Q: The target is a bacterial response regulatory domain-containing protein, with this sequence: MHILLVCDDAERGELFAQALKYADALITMCASPDEANAVMERLRANVLVVELRTAHDRARFIAAVRALPSERGGHVPALVLTGSHDDDEALRAAGFQLHLTMPVRAVELCDAVAMLAREPAAWPRL

The starting nanobody, numbered sequentially along its chain, is: QVQLQESGGGLVQAGGSLRLSCAASGSIDNSNPMGWYRQAPGKQREFVAISFRSVTQYAGSVKGRFTISRDNAKNTVYLQMNSLEPEDTAVYYCNVREDGTQYWGQGTQVTVSA

This is the structural model for those sequences.
Amino acid sequence: MHILLVCDDAERGELFAQALKYADALITMCASPDEANAVMERLRANVLVVELRTAHDRARFIAAVRALPSERGGHVPALVLTGSHDDDEALRAAGFQLHLTMPVRAVELCDAVAMLAREPAAWPRL
Amino acid sequence: QVQLQESGGGLVQAGGSLRLSCAASGSIDNSNPMGWYRQAPGKQREFVAISFRSVTQYAGSVKGRFTISRDNAKNTVYLQMNSLEPEDTAVYYCNVREDGTQYWGQGTQVTVSA
Repeated sequence: MHILLVCDDAERGELFAQALKYADALITMCASPDEANAVMERLRANVLVVELRTAHDRARFIAAVRALPSERGGHVPALVLTGSHDDDEALRAAGFQLHLTMPVRAVELCDAVAMLAREPAAWPRL
Repeated sequence: QVQLQESGGGLVQAGGSLRLSCAASGSIDNSNPMGWYRQAPGKQREFVAISFRSVTQYAGSVKGRFTISRDNAKNTVYLQMNSLEPEDTAVYYCNVREDGTQYWGQGTQVTVSA
């Protein structure tokens, strides 16, 4: 399993990467949406994990991903981590499949990724 | 092959409560996501809630009113529905996911009168 971790804070990104080691996964870290978009041209991740500070960056990034054709990763399941508990519907409408509100425990993060990786065909319509 | 049996549906006044149950048989365990969907007349089936290990998720329209829980020893998932409104009227379906396959129950009718 290959995880693309997109996090615009280096310290939090490292903490998430360490937690995700227990998911038996290869992790590619990206510090920005632009870096992640460039990586996605060469790499087919099984799951995206997205923690971006602003709602604008989250929305812009996932919209660009969902504009890709399926064979180029446009339907890749995506987990979003936010500090807000209330935006599940907006986040799903934007193109995310799963939302966790920070703080998250390592077990919760790994369980969420495992769920997305095991059941990719079962996702709600985008 | 997984078999699902829902129960607990019925008629209730707005503001009331119901608890749905779904027992799963076959080769599943607590590593299989289980959840609830619903379908109102003339609408597409929509997500309500899902439970997988430490993760639970809810549709925004039910968050704070509905609670999913799971008894892993019985392979049973529950949906506690509080503060019911007429727009919650639907057939509620239990769902379990295994190896990329979704299994569905036959559904249980929930009707909320004004």

A: All structures and binding outcomes here are predicted, not measured.

Q: What happens with the nanobody edits Ser31 to Asp in CDR1 and Val55 to Ile in CDR2?

A: This mutant outperforms the start in silico and becomes the working design. Asp31 keeps a backbone hydrogen bond to the target's Arg118 and adds a salt bridge to it. The longer Ile55 still rests on target Asp111 and Ala112 but also reaches Glu108 and Met115. Either edit could explain the gain.

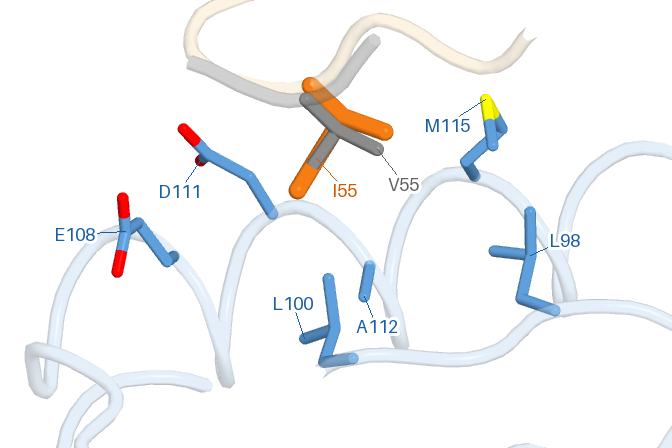
Val55 to Ile, with the old side chain gray, the new one orange, and target residues including Glu108 and Met115 blue. Each close-up shows one of several predicted models, with close polar atoms joined by dashes; the text counts only contacts that most of the models share.

Q: Next, Asp31 to His with Phe52 to Trp in CDR2?

A: It underperforms badly in silico, with no reliable pose. Phe52 lies against target Asp111, Ala114, Met115 and Arg118, where tryptophan may be too bulky. Histidine also gives up the negative charge that pairs with Arg118.

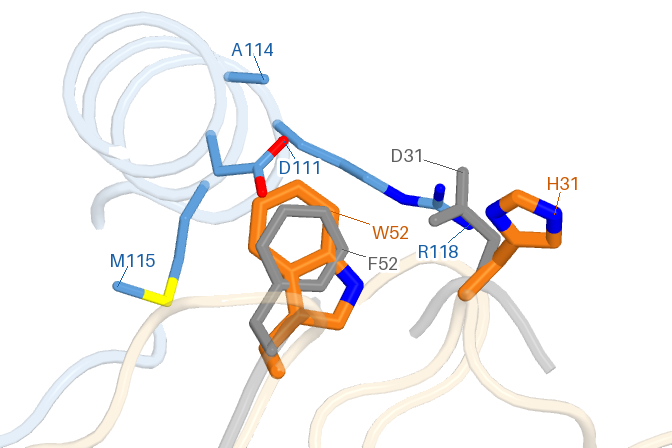
Phe52 to Trp and Asp31 to His, with target Asp111, Ala114, Met115 and Arg118.

Q: And Pro33 to Val, Ile50 to Glu, Arg53 to Asn and Ser54 to Glu together?

A: The mutant falls far short in silico, and its placement is uncertain. Pro33 and Ile50 both touch the target's greasy Met115, a poor neighbor for glutamate. Arg53 and Ser54 both bond to target Asp111, so the edits remove a positive partner and add a likely repelling charge. No single edit can be blamed.

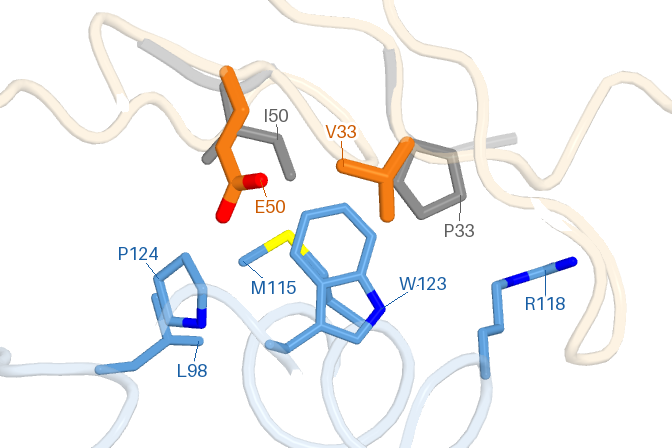
Ile50 to Glu and Pro33 to Val, overlaid on the earlier pose near target Met115 and Arg118.

Q: What about Ser54 to Thr alone?

A: Threonine outperforms serine in silico and joins the working design. It preserves both hydrogen bonds to target Asp111 and now nestles against that residue and Val107. The extra methyl group probably adds packing without sacrificing the hydroxyl.

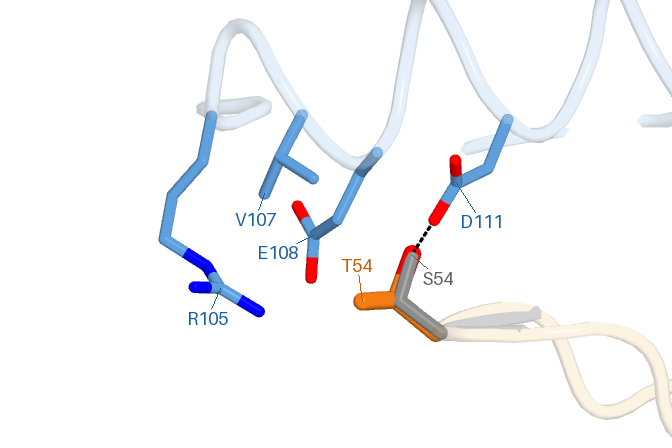
Ser54 to Thr beside target Val107 and Asp111.

Q: How do Ile55 to Arg and Gln57 to Thr fare in CDR2?

A: They underperform heavily in silico, leaving no trustworthy pose. Arginine puts a long, charged chain where isoleucine fits against target Ala112 and Met115. Gln57 leans on target Leu98 and hydrogen-bonds to the backbone of His99, which threonine may be too short to reach.

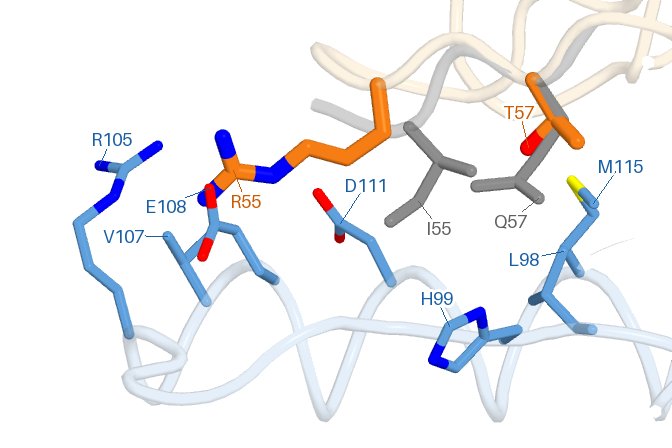
Ile55 to Arg and Gln57 to Thr, overlaid on the earlier pose near target Leu98, His99 and Met115.

Q: Now Asn32 to Pro and Pro33 to Val in CDR1, plus Asp99 to Pro and Gln102 to Glu in CDR3?

A: The combination outperforms in silico, and all four edits enter the working design. Pro99 settles against target Arg118, where Asp99 had no lasting contact, and Glu102 forms a salt bridge with target Arg125. Val33 keeps Met115 but loses Arg118, and Pro32 drops a faint touch on Arg118. Ile55 also gains target Leu98. The new CDR3 contacts are plausible contributors, though neither is isolated.

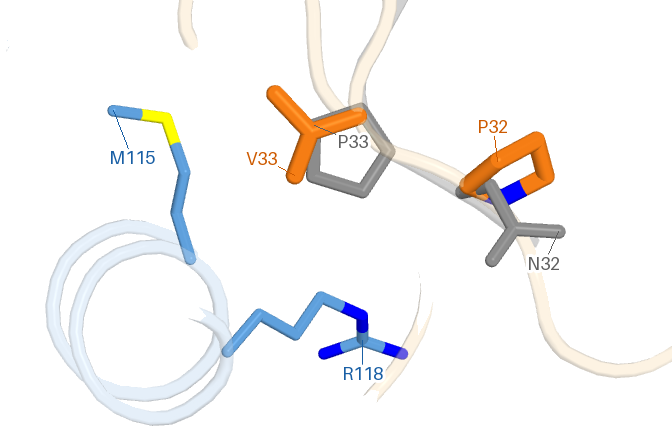
Pro33 to Val and Asn32 to Pro near target Met115 and Arg118.

Q: What do Ile55 to Leu and Pro99 to Asn do?

A: In silico, the pair underperforms. Leu55 holds only target Ala112 and Met115, losing Leu98, Glu108 and Asp111, while Asn99 lets go of Arg118. Leucine matches isoleucine in size but branches farther out, which may suit this surface less well.

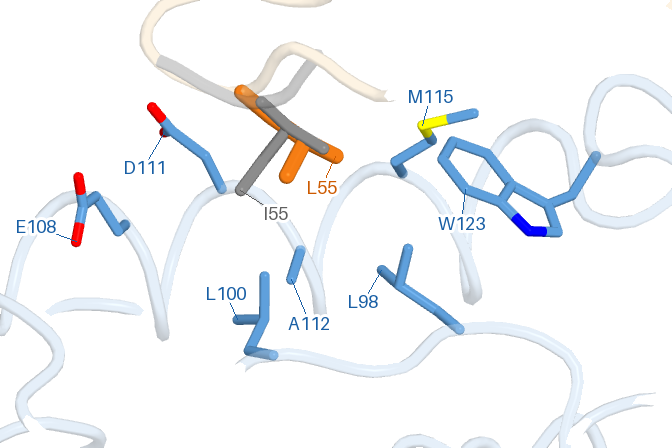
Ile55 to Leu among target Leu98, Glu108, Asp111, Ala112 and Met115.

Q: And Ile55 to Val on its own?

A: It underperforms by a wide margin in silico. Valine retains target Leu98, Asp111 and Ala112 but misses Glu108 and Met115. This isolates the position, and suggests that the reach of one extra carbon matters greatly.

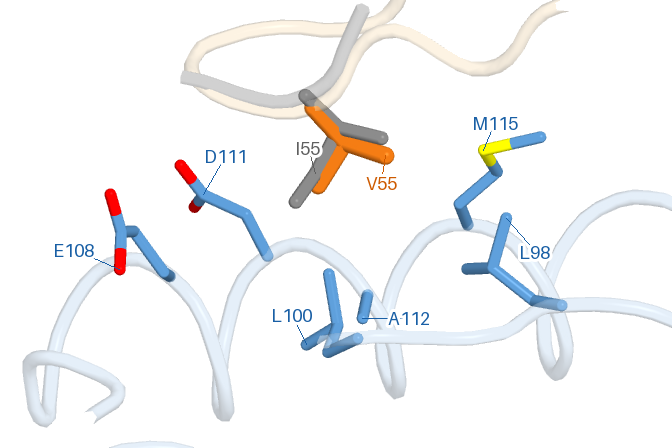
Ile55 to Val with target Leu98, Glu108, Ala112 and Met115.

Q: In CDR3, what about Arg97 to Ile with Glu98 to Asp?

A: The mutant ties with the working design in silico and is not adopted. Arg97 has a salt bridge to target Glu119 and a hydrogen bond to the backbone of Leu126, but sits near the like-charged Arg125. Ile97 trades all that for contact with target Ala122, so lost bonds and relieved repulsion may cancel. Asp98 loses only a slight brush with Arg118.

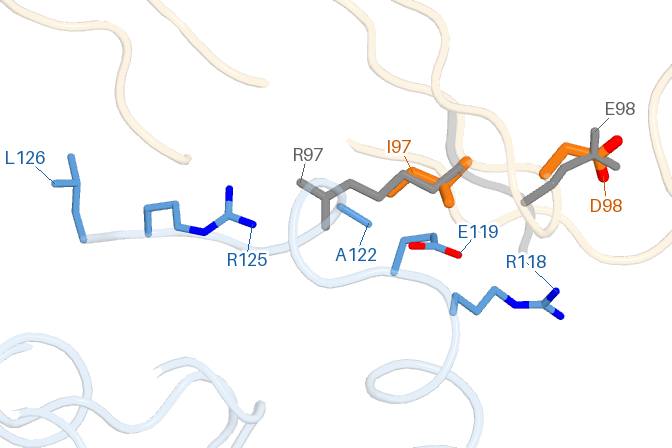
Arg97 to Ile and Glu98 to Asp near target Glu119, Ala122 and Arg125.

Q: Suppose Arg97 to Ile comes with Asp29 to Ser in CDR1?

A: It is about level in silico, so the working design stands. Ile97 again meets target Ala122, and its backbone hydrogen-bonds to Arg118. Glu102 loses its salt bridge, while Val33 gains target Arg118 and framework Phe47 gains target Pro124. Neither residue at 29 engages the target steadily. Arg97 appears replaceable.

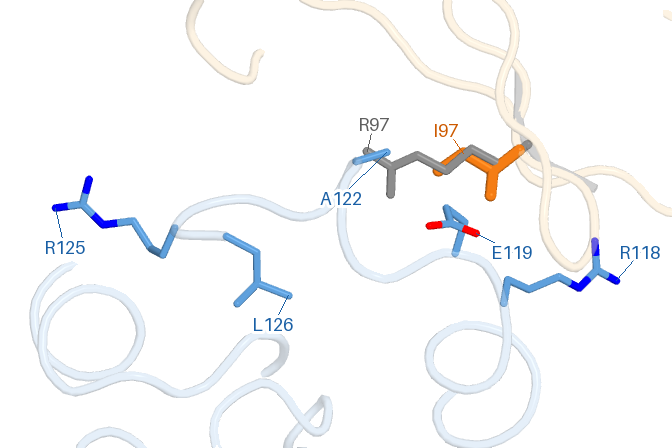
Arg97 to Ile with target Arg118, Glu119 and Ala122.

Q: How about Asp31 to Tyr, Ile50 to Tyr, Arg53 to Asn and Asn95 to Asp?

A: This mutant underperforms severely in silico and has no dependable pose. Tyrosines may crowd target Arg118 and Met115, which Asp31 and Ile50 respectively contact, and Asn53 cannot keep the salt bridge to Asp111. Asn95, in CDR3, only grazes target Arg125. The causes cannot be separated.

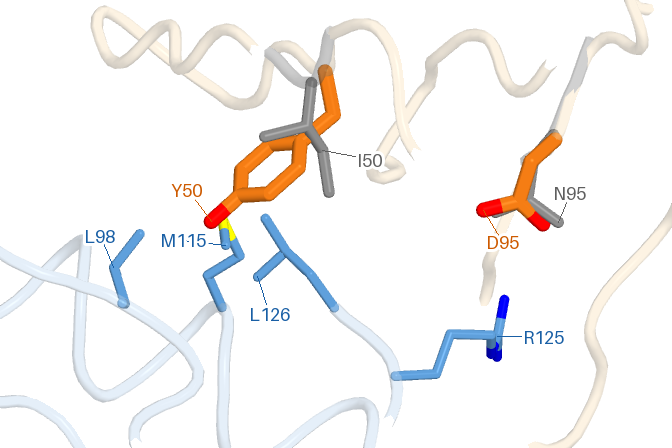
Ile50 to Tyr and Asn95 to Asp, overlaid on the earlier pose near target Met115 and Arg125.

Q: What comes of Asp29 to Ser with Thr56 to Ile in CDR2?

A: They underperform in silico. Neither position holds the target before or after, so direct contacts do not explain it. Elsewhere, Phe47 loses target Leu126 and Arg97 no longer lies against Glu119, hinting at an indirect effect.

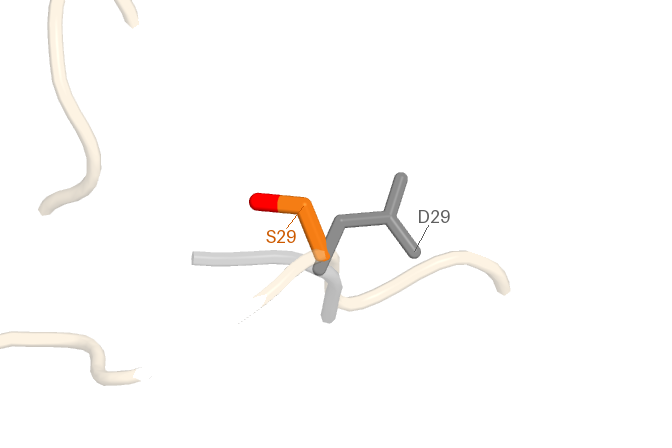
Asp29 to Ser, with no target residue close enough to draw.

Q: And Arg97 to Lys with Gly100 to Ser, both in CDR3?

A: The working design outperforms this mutant in silico. Lysine keeps the charge but loses the bonds to target Glu119 and Leu126, merely skimming Arg118. Unlike isoleucine, it gains no packing on Ala122, which may matter. Ser100 swaps a faint contact with Arg118 for one with Glu119, and could share the blame.

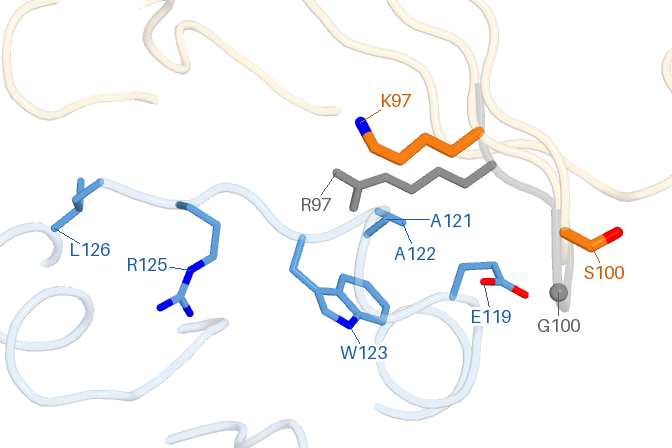
Arg97 to Lys and Gly100 to Ser near target Glu119, Ala122 and Leu126.

Q: What is the result of Asp31 to Asn and Arg53 to Leu?

A: It underperforms sharply in silico. Asn31 keeps the backbone hydrogen bond to target Arg118. Leu53 still touches target Asp111 but cannot form the salt bridge, a loss that probably outweighs removing a positive charge near Arg118. Ile55 also loses Leu98, and Arg97 its bridge to Glu119.

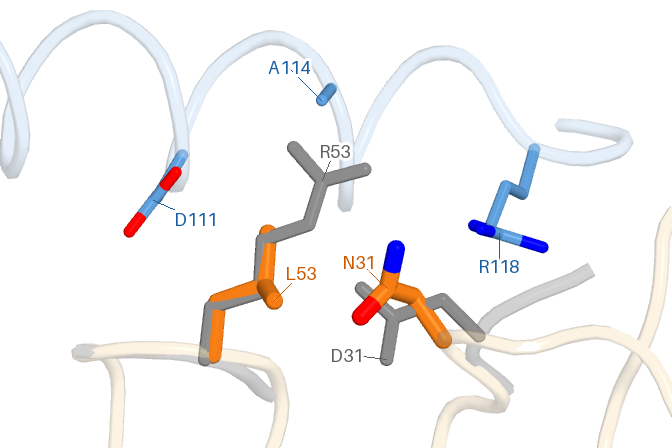
Arg53 to Leu and Asp31 to Asn with target Asp111, Ala114 and Arg118.

Q: Does Glu98 to Asp alone change anything?

A: Yes, it underperforms in silico. Both side chains only brush target Arg118, so the cause is unclear. Asp29 gains a salt bridge to Arg118, but Glu102 loses its own to Arg125, perhaps because CDR3 settles differently.

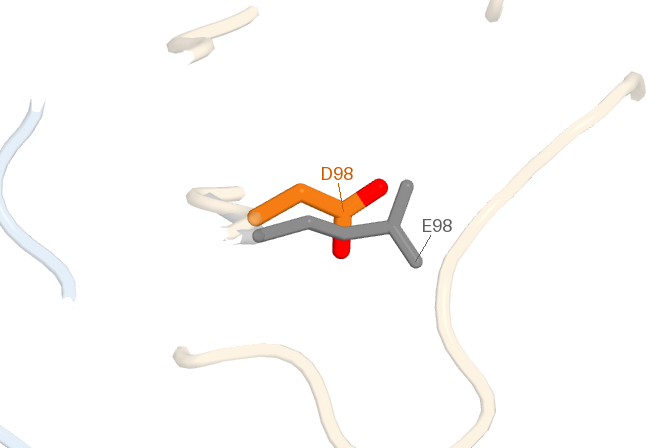
Glu98 to Asp, with no target residue within drawing range.

Q: What about Thr54 to Asn and Gln57 to Leu?

A: In silico they underperform greatly, and no convincing pose emerges. Asparagine lacks the hydroxyl and methyl that Thr54 offers target Asp111 and Val107. Leucine might still touch target Leu98, but its side chain cannot hydrogen-bond to the His99 backbone. Either loss could be responsible.

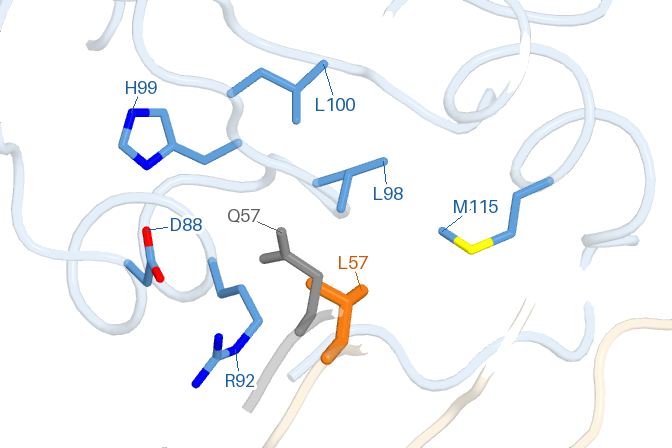
Gln57 to Leu near target Leu98 and His99.

Q: And Phe52 to Ser with Ile55 to Tyr?

A: The mutant underperforms drastically in silico, without a settled pose. Both original residues cover target Asp111 and Met115. Serine probably leaves a gap there, while tyrosine may overfill the space that suits isoleucine.

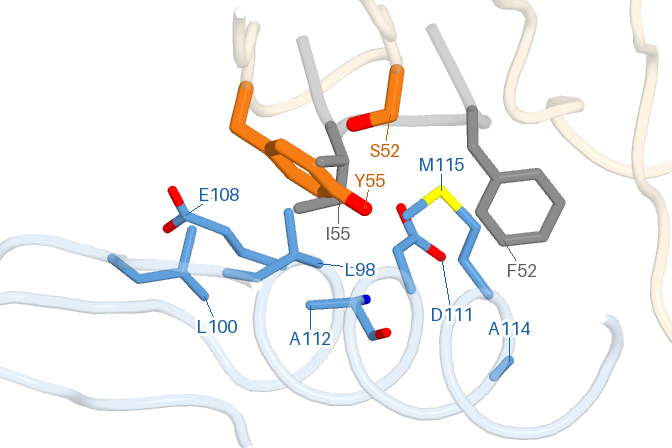
Ile55 to Tyr and Phe52 to Ser around target Asp111, Ala114 and Met115.

Q: How does Phe52 to Leu do by itself?

A: It lags far behind in silico. Leucine keeps target Ala114, Met115 and Arg118 but loses Asp111, and the nanobody shifts. Thr54 slips off target Val107, and Phe47 off Leu126. Being hydrophobic is apparently not enough here.

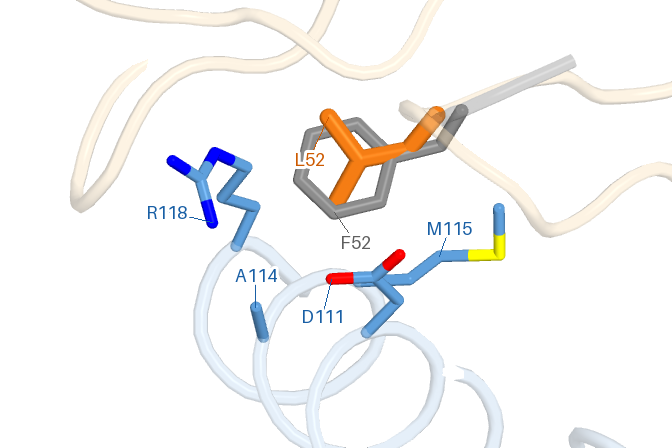
Phe52 to Leu against target Asp111, Ala114, Met115 and Arg118.

Q: And Phe52 to Met?

A: Methionine also underperforms by a large margin in silico. It holds only target Ala114 and Met115, and the pose moves, pulling Thr54 from Val107 and Ile55 from Leu98. The flat phenyl ring seems to seat the whole loop in a way a flexible chain cannot.

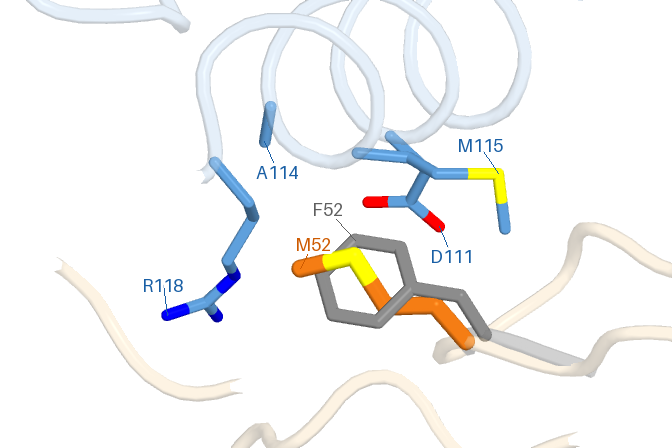
Phe52 to Met with target Asp111, Ala114, Met115 and Arg118.

Q: Which design comes out best overall?

A: The working design carrying Ser31 to Asp, Asn32 to Pro, Pro33 to Val, Ser54 to Thr, Val55 to Ile, Asp99 to Pro and Gln102 to Glu. It far outperforms the start in silico, though its predicted interface is only moderately certain.

Its sequence is: QVQLQESGGGLVQAGGSLRLSCAASGSIDNDPVMGWYRQAPGKQREFVAISFRTITQYAGSVKGRFTISRDNAKNTVYLQMNSLEPEDTAVYYCNVREPGTEYWGQGTQVTVSA

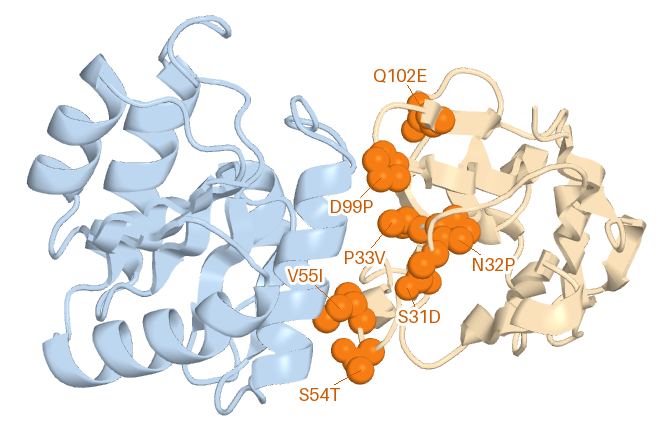
The whole final complex, with the target pale blue, the nanobody pale orange and side chains that differ from the start as orange spheres.

Q: So what does this target want from a binder?

A: The predictions favor a closely fitted CDR2 on the target helix running from Val107 to Arg118. Binder position 52 wants phenylalanine's ring over Ala114 and Met115, and 55 wants isoleucine's reach from Leu98 to Glu108 and Met115. Position 54 does better with threonine than serine, bonding to Asp111 while touching Val107. With less certainty, because their edits came in groups, the predictions favor a positive Arg53 for Asp111, a hydrophobic Ile50 on Met115, and Gln57 for the His99 backbone.

Around that core, the favored design sets the binder's Asp31 and Pro99 against target Arg118 and Glu102 against Arg125, while position 97 tolerates arginine or isoleucine. The predictions argue against resizing or reshaping the side chains at 52 and 55, removing polar partners of Asp111, or placing charges against Met115. Even conservative edits at the fringe, such as Glu98 to Asp, can cost predicted binding.